Designing a minibinder for the copper chaperone PCu(A)C

A binder at this site has to satisfy mixed chemistry: methionine-rich strands, backbone groups available for hydrogen bonding, loops of mostly small residues, and charged arginine and aspartate side chains. The target is the copper chaperone PCu(A)C from Hypericibacter, possibly a single domain of it. Every structure and binding effect described here is computed, and none is measured.

Target sequence: MIVRDMLGGFLALFIAVASAGQAHHYKQGPIEIDNPWARATVTAAPNGVAFVSLTNTGSEPDQLTDVASPAADMAQVHDMKVENDVMQMWLVGHVDLPAGGTVALAPNGLHIMLLGLKKPLAVGETFPLTLTFKKAGSITVDVTVEPMGATEPSQGG

Starting binder: QSASEKDIEKFNKELEKLLEKKKKGESIFISKEFIQLFIKVMQRGNPPSIDPEELRFEVLSLIGEFFSDSKVKIKTIRFDKDGFLRLV

Folding the sequences together gives this model.
């Protein structure tokens, strides 16, 4: 009975690790990284965009300070807003991650701009994205490419 | 309602023209015809049940994505009084 309970718990851990090793969930220290995704692009598109949910489960604040991907010449975090039919978009130097808080990089807000795509992003492909946190350090995640008009990731919710 | 391969090819060609104008430092105006083609292309891989206001935000966001560069601190896009989008 005791050995079987240990095996059952160990099996659940392996299942959880396998799920975390897919394109949906990653962890870097206390930072949980959920559902990194990007929109597919047309051939002529010079840029792409990626999104991700970041949860700081730790007791201290952290910051997302850099993003990079070999899929593009450069990656930056941008923010945007639309008010009275005026859209503004600007470069963000860092993203604050409050202790216990979740920050969504999602359409119509904070997002990861992929400047100078090396090739079009095609539905069903993945590409690597490196996230650098001031305290937690760096992790490379696989970004899932969703259809061009997508407003959310397909699964992983 | 869905974009054809010809629609996607036309969209790519028009986008290339606009990007060349931007590269040359010329003024960029986004026509209603381009926006309609863009919506059609965007909807090819997405369900059509999106709230029209959200669809407008998505178009503005995607236009911002296409015309952003590393030097932009603030990029403003607005509808002109005649209903055209202006990149500033």
């Amino acid at each position: 009975m005791i050995v079987r309970d240990m095996l059952g718990g160990f099996l659940a851990l392996f299942i959880a690790v396998a799920s975390a090793g897919q394109a949906h969930h990653y962890k870097q220290g206390p930072i949980e990284i959920d559902n990194p995704w990007a929109r597919a692009t047309v051939t002529a598109a010079p840029n792409g965009v990626a999104f991700v949910s970041l949860t700081n489960t730790g007791s201290e604040p952290d910051q997302l300070t850099d993003v990079a991907s070999p899929a593009a010449d450069m990656a930056q975090v941008h923010d945007m807003k639309v008010e009275n039919d005026v859209m503004q978009m600007w470069l963000v130097g860092h993203v604050d991650l409050p202790a216990g808080g979740t920050v969504a990089l999602a359409p119509n807000g904070l997002h990861i701009m992929l400047l100078g795509l090396k090739k079009p992003l095609a539905v069903g492909e993945t590409f690597p994205l490196t996230l650098t946190f001031k305290k937690a350090g760096s992790i490379t995640v696989d970004v899932t490419v969703e259809p061009m008009g997508a407003t959310e990731p397909s699964q992983g919710g | 309602q869905s974009a054809s391969e010809k629609d996607i090819e036309k969209f790519n060609k028009e986008l290339e023209k606009l990007l060349e104008k931007k590269k040359k430092g010329e003024s960029i105006f986004i026509s209603k015809e381009f926006i309609q083609l863009f919506i059609k292309v965007m909807q090819r891989g997405n369900p059509p049940s999106i709230d029209p206001e959200e669809l407008r935000f998505e178009v503005l966001s995607l236009i911002g994505e296409f015309f952003s560069d590393s030097k932009v601190k603030i990029k403003t896009i607005r509808f002109d009084k005649d209903g055209f989008l202006r990149l500033v």

The 88-residue binder sets three helices and a strand against the site. It is the first incumbent, the best design so far, from which each candidate is made and against which it is judged. Mutations are always in the binder, and target residues are marked as such.

What comes of valine in place of Asn46, glutamine in place of Leu60, alanine in place of Leu62 and lysine in place of Glu65? They are expected to hurt badly. No reliable binding arrangement emerges, so blame cannot be assigned. The leucines originally rest on target Met87 and Arg39, and Glu65 forms a salt bridge with that arginine, which lysine might instead repel.

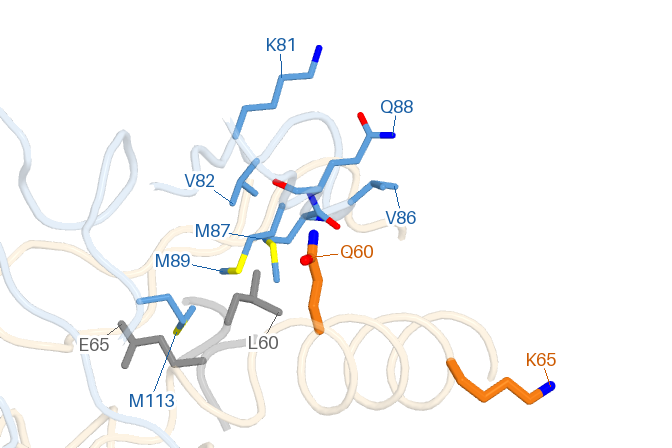
Lysine in place of Glu65 and glutamine in place of Leu60 on the earlier design's pose, with old side chains gray, new ones orange and target residues, including Met87, Met89 and Met113, blue. Each close-up shows one of several predicted models, with close polar atoms joined by dashes; the text follows the consensus of the predictions, so the two can differ.

How does the binder fare with methionine in place of Leu60, tyrosine in place of Phe66, proline in place of Ser70 and isoleucine in place of Lys75? This set is expected to hurt severely. The old residues meet target Met87, Ala45, Met74 and Met89, respectively, but the candidate's placement is too uncertain to show what replaces those contacts.

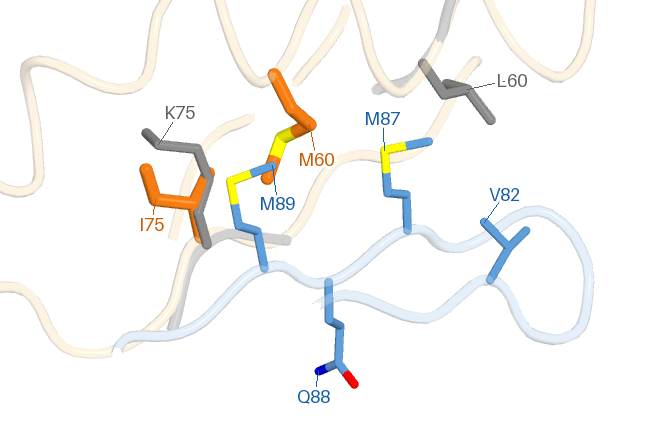
Isoleucine in place of Lys75 and methionine in place of Leu60, with target Val82, Met87 and Met89.

What does threonine in place of Glu65 do alone? It is expected to help, and this candidate becomes the incumbent. Threonine, on the third helix, gives up the salt bridge to target Arg39 and contact with target Val49, yet keeps a backbone hydrogen bond with target Asn47 and packing against target Met113. A small, uncharged side chain may fit this partly nonpolar spot more comfortably.

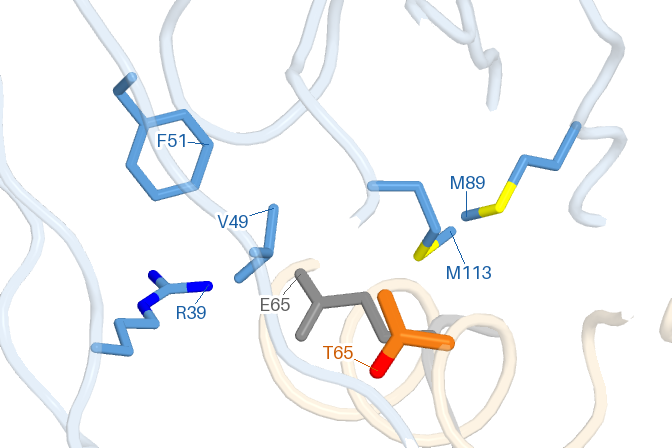
Threonine in place of Glu65, with target Arg39, Val49 and Met113.

Does glycine in place of Lys73 matter? Little change is expected, and the incumbent stays. This loop position loses its backbone hydrogen bond to target Leu91 and only grazes target Met89 and Trp90. New packing of Ser68 on target Met113 and Ile74 on target Gln88 may compensate.

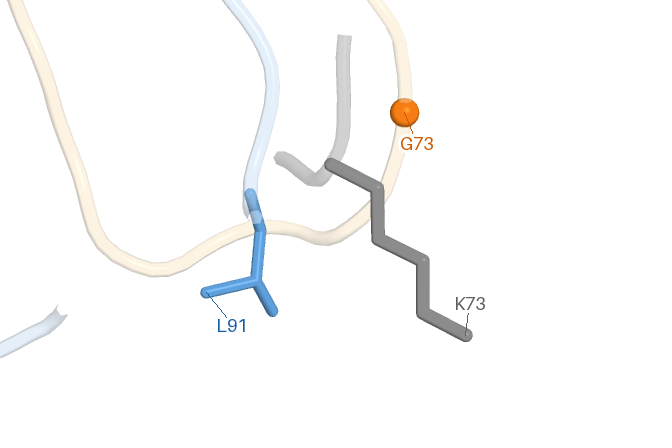
Glycine in place of Lys73, with target Leu91.

What about tyrosine in place of Phe66, this time by itself? The mutation is expected to help and is carried forward. The ring still lies on target Ala45 and now also reaches target Pro46. Nearby, Thr65 gains packing on target Asn47 and Gly48, while Leu62 trades target Arg39 for Met148. The added hydroxyl seems to seat the helix better against this loop.

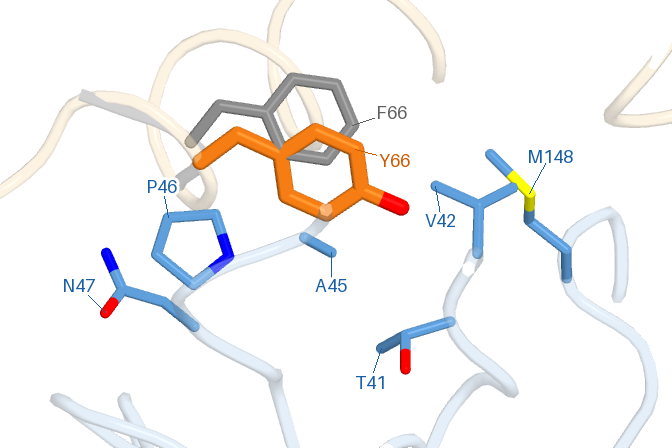
Tyrosine in place of Phe66, with target Ala45, Pro46 and Asn47.

What follows from arginine in place of Tyr66, tryptophan in place of Asp69 and tryptophan in place of Ile74? Together they are expected to hurt greatly. The model cannot place this candidate with confidence. The ring on target Ala45 and Pro46 is gone, and bulky groups replace residues that only brushed the target, so lost packing and crowding are both possible causes.

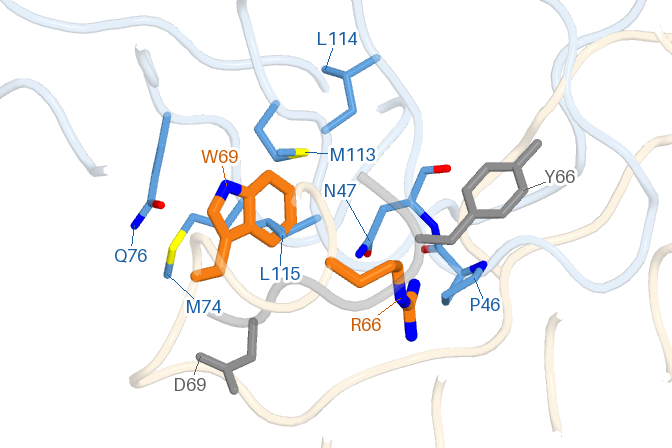
Arginine in place of Tyr66 and tryptophan in place of Asp69 on the earlier design's pose, with target Pro46, Asn47 and Leu115.

How does valine in place of Ile77 compare? It is expected to make little difference and is not kept. Both strand residues pack against target Met87 and hydrogen-bond to its backbone, suggesting that isoleucine's extra carbon is dispensable.

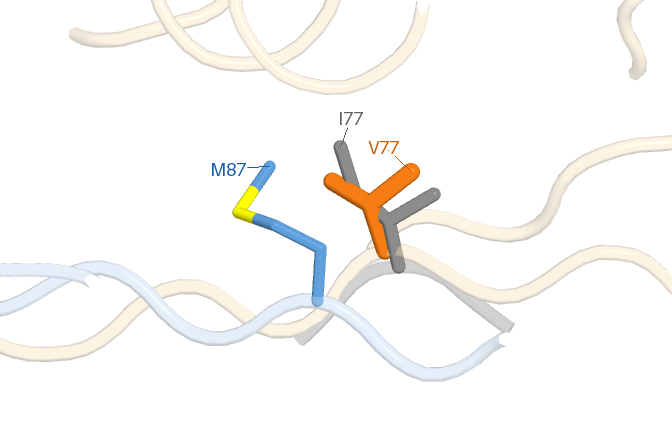
Valine in place of Ile77, with target Met87.

What is the effect of tyrosine in place of Leu15, leucine in place of Glu58 and asparagine in place of Phe79? The combination is expected to hurt heavily. Leu15 had rested on target Ala44 and Phe79 on target Asp85, while Glu58 made a salt bridge to target Arg39 and a hydrogen bond to target Asn108. Leucine can make neither bond, but without a dependable model of the complex that remains only one possible cause.

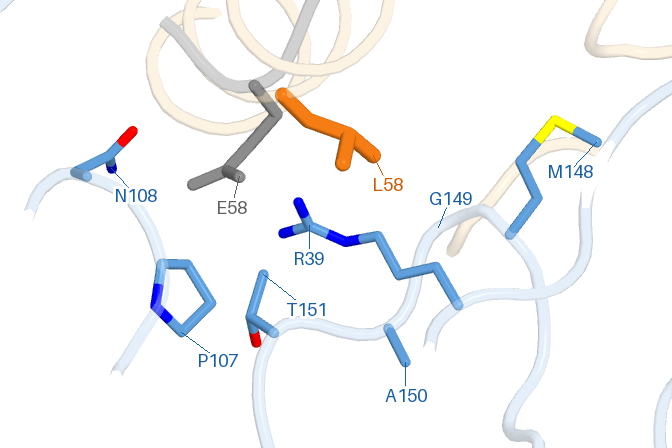
Leucine in place of Glu58, with target Arg39, Asn108 and Thr151.

Where does leucine in place of Thr65 lead? It is expected to hurt, so threonine stays. Leucine preserves the contacts with target Asn47, Gly48 and Met113 and adds target Val49. The larger glutamate also reached that valine, which suggests that this spot prefers a compact residue to extra contact.

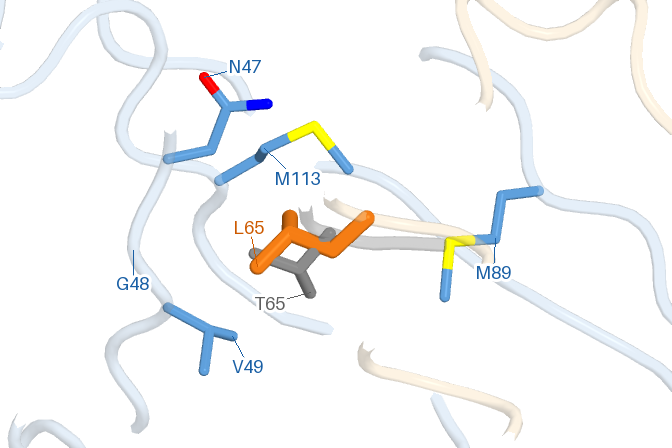
Leucine in place of Thr65, with target Asn47, Gly48, Val49 and Met113.

What happens with isoleucine in place of Met42, isoleucine in place of Lys75 and glutamate in place of Phe79? The trio is expected to help, giving a new incumbent. Ile75 keeps its backbone bond to target Met89 and adds nonpolar packing there, while Ser61 gains a hydrogen bond to target Arg39. However, Ile42 retains target Met148 but loses Gly149, and Glu79, though still bonded to the backbone of target Asp85, puts like charges together. The gains apparently outweigh the costs, but no one mutation can be credited.

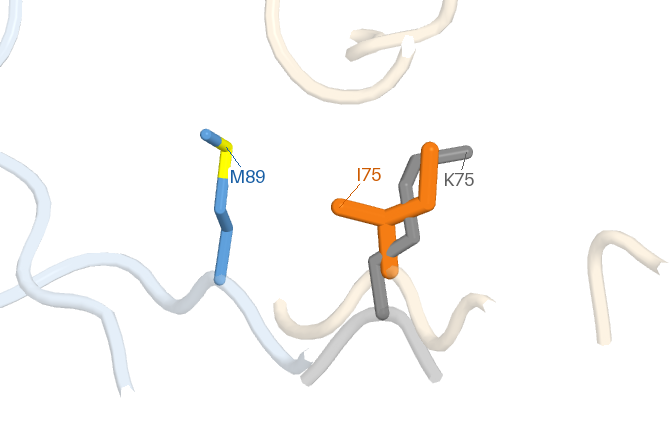
Isoleucine in place of Lys75, with target Met89.

Does lysine in place of Phe57 shift the balance? The expected effect is roughly neutral, and phenylalanine remains. Its ring packs on target Val82 and Asn108, whereas lysine just skims the asparagine. Ser61's new hydrogen bond and Ile75's packing also disappear, and the contacts do not explain why these losses cost so little.

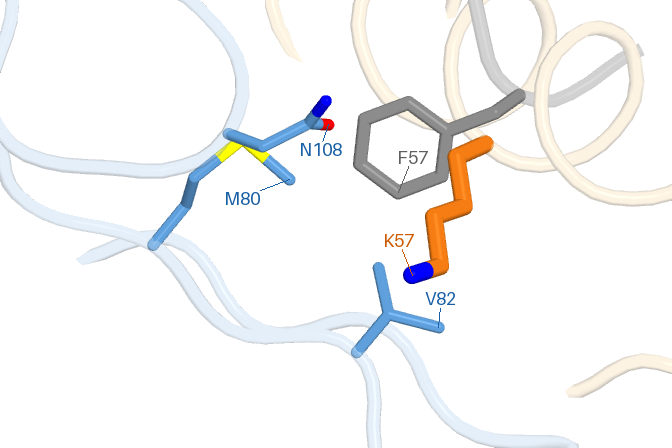
Lysine in place of Phe57, with target Met80, Val82 and Asn108.

How do tyrosine in place of Phe11, leucine in place of Ile42, valine in place of Ile74 and histidine in place of Arg78 work together? They are expected to hurt and are dropped. Tyr11 adds contact with target Met148, Leu42 restores the backbone bond to target Gly149, and His78 stays on target Val86. But Val74 scarcely reaches target Trp90, where isoleucine packed, and Ser61 and Tyr66 lose hydrogen bonds. Those losses may dominate.

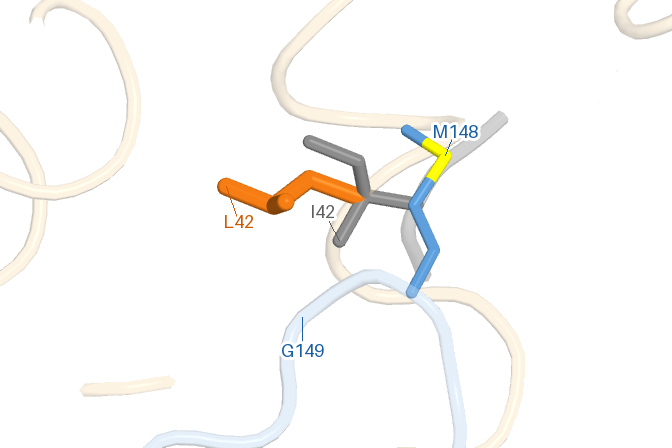
Leucine in place of Ile42, with target Met148 and Gly149.

What results from serine in place of Asn12, leucine in place of Ile42, valine in place of Asn46 and tyrosine in place of Ser68? This group is expected to help and becomes the incumbent. Tyr68 gives up serine's backbone bond with target Asn47 but spreads across target His78, Met113 and Leu115, a largely nonpolar patch suited to a ring. Leu42 adds packing on target Gly149, which Val46 also touches. Ser12 loses target Thr43 but still bonds to the backbone of target Ala44. The ring is a plausible contributor, though its effect is not isolated.

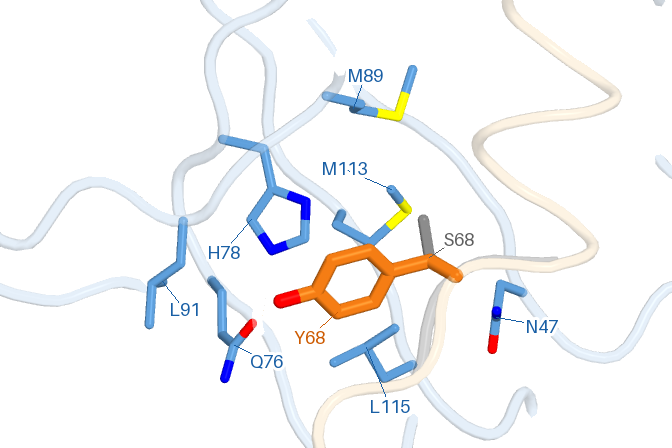
Tyrosine in place of Ser68, with target His78, Met113 and Leu115.

What do glutamate in place of Leu62, leucine in place of Thr65 and leucine in place of Ile75 bring? They are expected to hurt a great deal. Glu62 turns packing on target Arg39 into a salt bridge, but Leu75 no longer packs on target Met89, and Lys73 loses its backbone bond to target Leu91. Leu65, already unfavorable alone, reaches target Val49 and Met89 and may disturb the neighboring strand pairing.

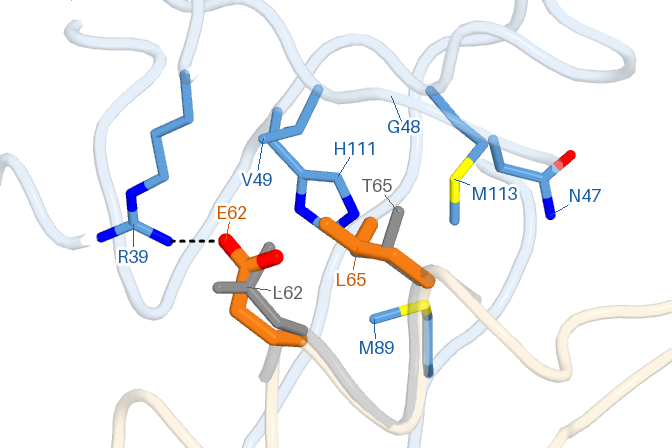
Leucine in place of Thr65 and glutamate in place of Leu62, with target Arg39, Val49 and Met89.

And isoleucine in place of Phe11, glutamine in place of Ser12, glutamine in place of Ser61 and leucine in place of Thr65? These are expected to hurt sharply. Gln61 gains a hydrogen bond to target Arg39, and Gln12 bonds to target Thr43 instead of Ala44. Ile11, however, nearly loses the contact with target Val42 that the ring provided, and Leu65 again extends to target Val49. Poorer fit at either position could contribute.

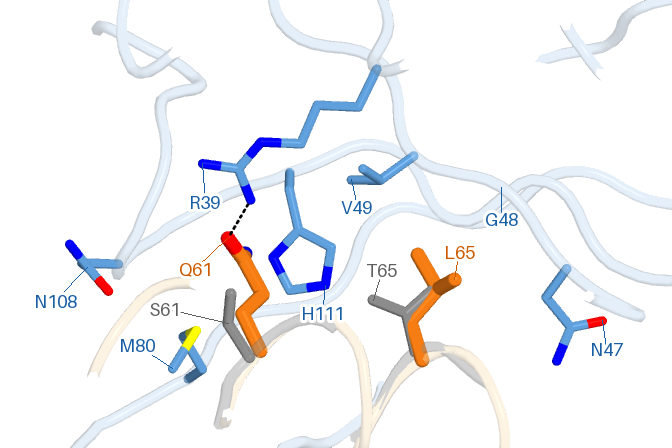
Leucine in place of Thr65 and glutamine in place of Ser61, with target Arg39, Val49 and Met80.

What changes with glutamine in place of Glu79? Predicted binding is essentially unchanged, so glutamate stays. Both residues make the backbone hydrogen bond to target Asp85, and Leu60 picks up contact with target Val82. The negative charge here seems to matter little.

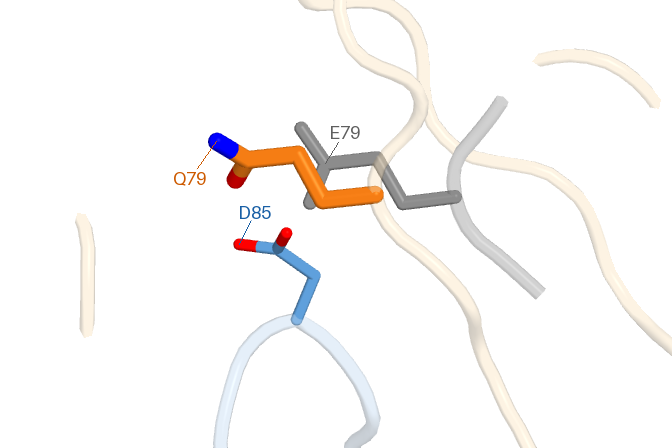
Glutamine in place of Glu79, with target Asp85.

The best design overall carries Ser12, Leu42, Val46, Thr65, Tyr66, Tyr68, Ile75 and Glu79. It is predicted to bind far better than the starting design, with a confidently modelled interface.

Final binder: QSASEKDIEKFSKELEKLLEKKKKGESIFISKEFIQLFIKVLQRGVPPSIDPEELRFEVLSLIGTYFYDSKVKIITIREDKDGFLRLV

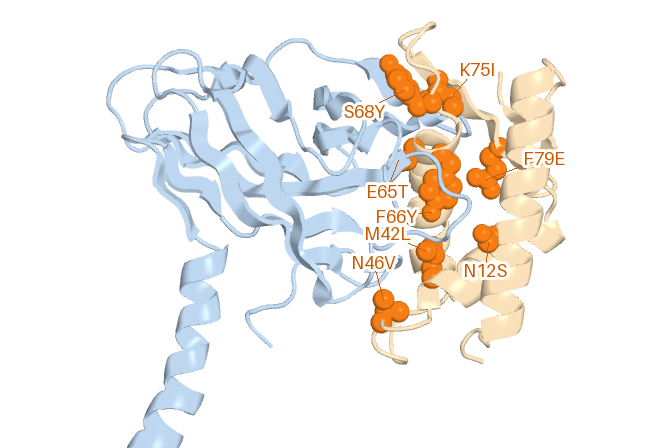
The whole final complex, with the target pale blue, the binder pale orange and side chains that differ from the start as orange spheres.

The predictions favor a binder strand that pairs with the backbone of target Asp85, Met87 and Met89, with branched nonpolar residues at binder positions 75 and 77 against the methionines. The clearest preferences, each isolated by a single mutation, are compact threonine at binder position 65, beside target Asn47 and Met113, and tyrosine at 66, against target Ala45.

With less certainty, they favor a ring at binder position 68 over target His78, Met113 and Leu115, another at 11 on target Val42, nonpolar residues at 42 and 46 by the target's Met148–Gly149 loop, and Glu58 paired with target Arg39. Binder positions 57, 73 and 79 tolerate the single changes tried. The predictions disfavor leucine or glutamate at binder position 65, and caution against treating an added salt bridge or contact as a gain when the surrounding fit may suffer.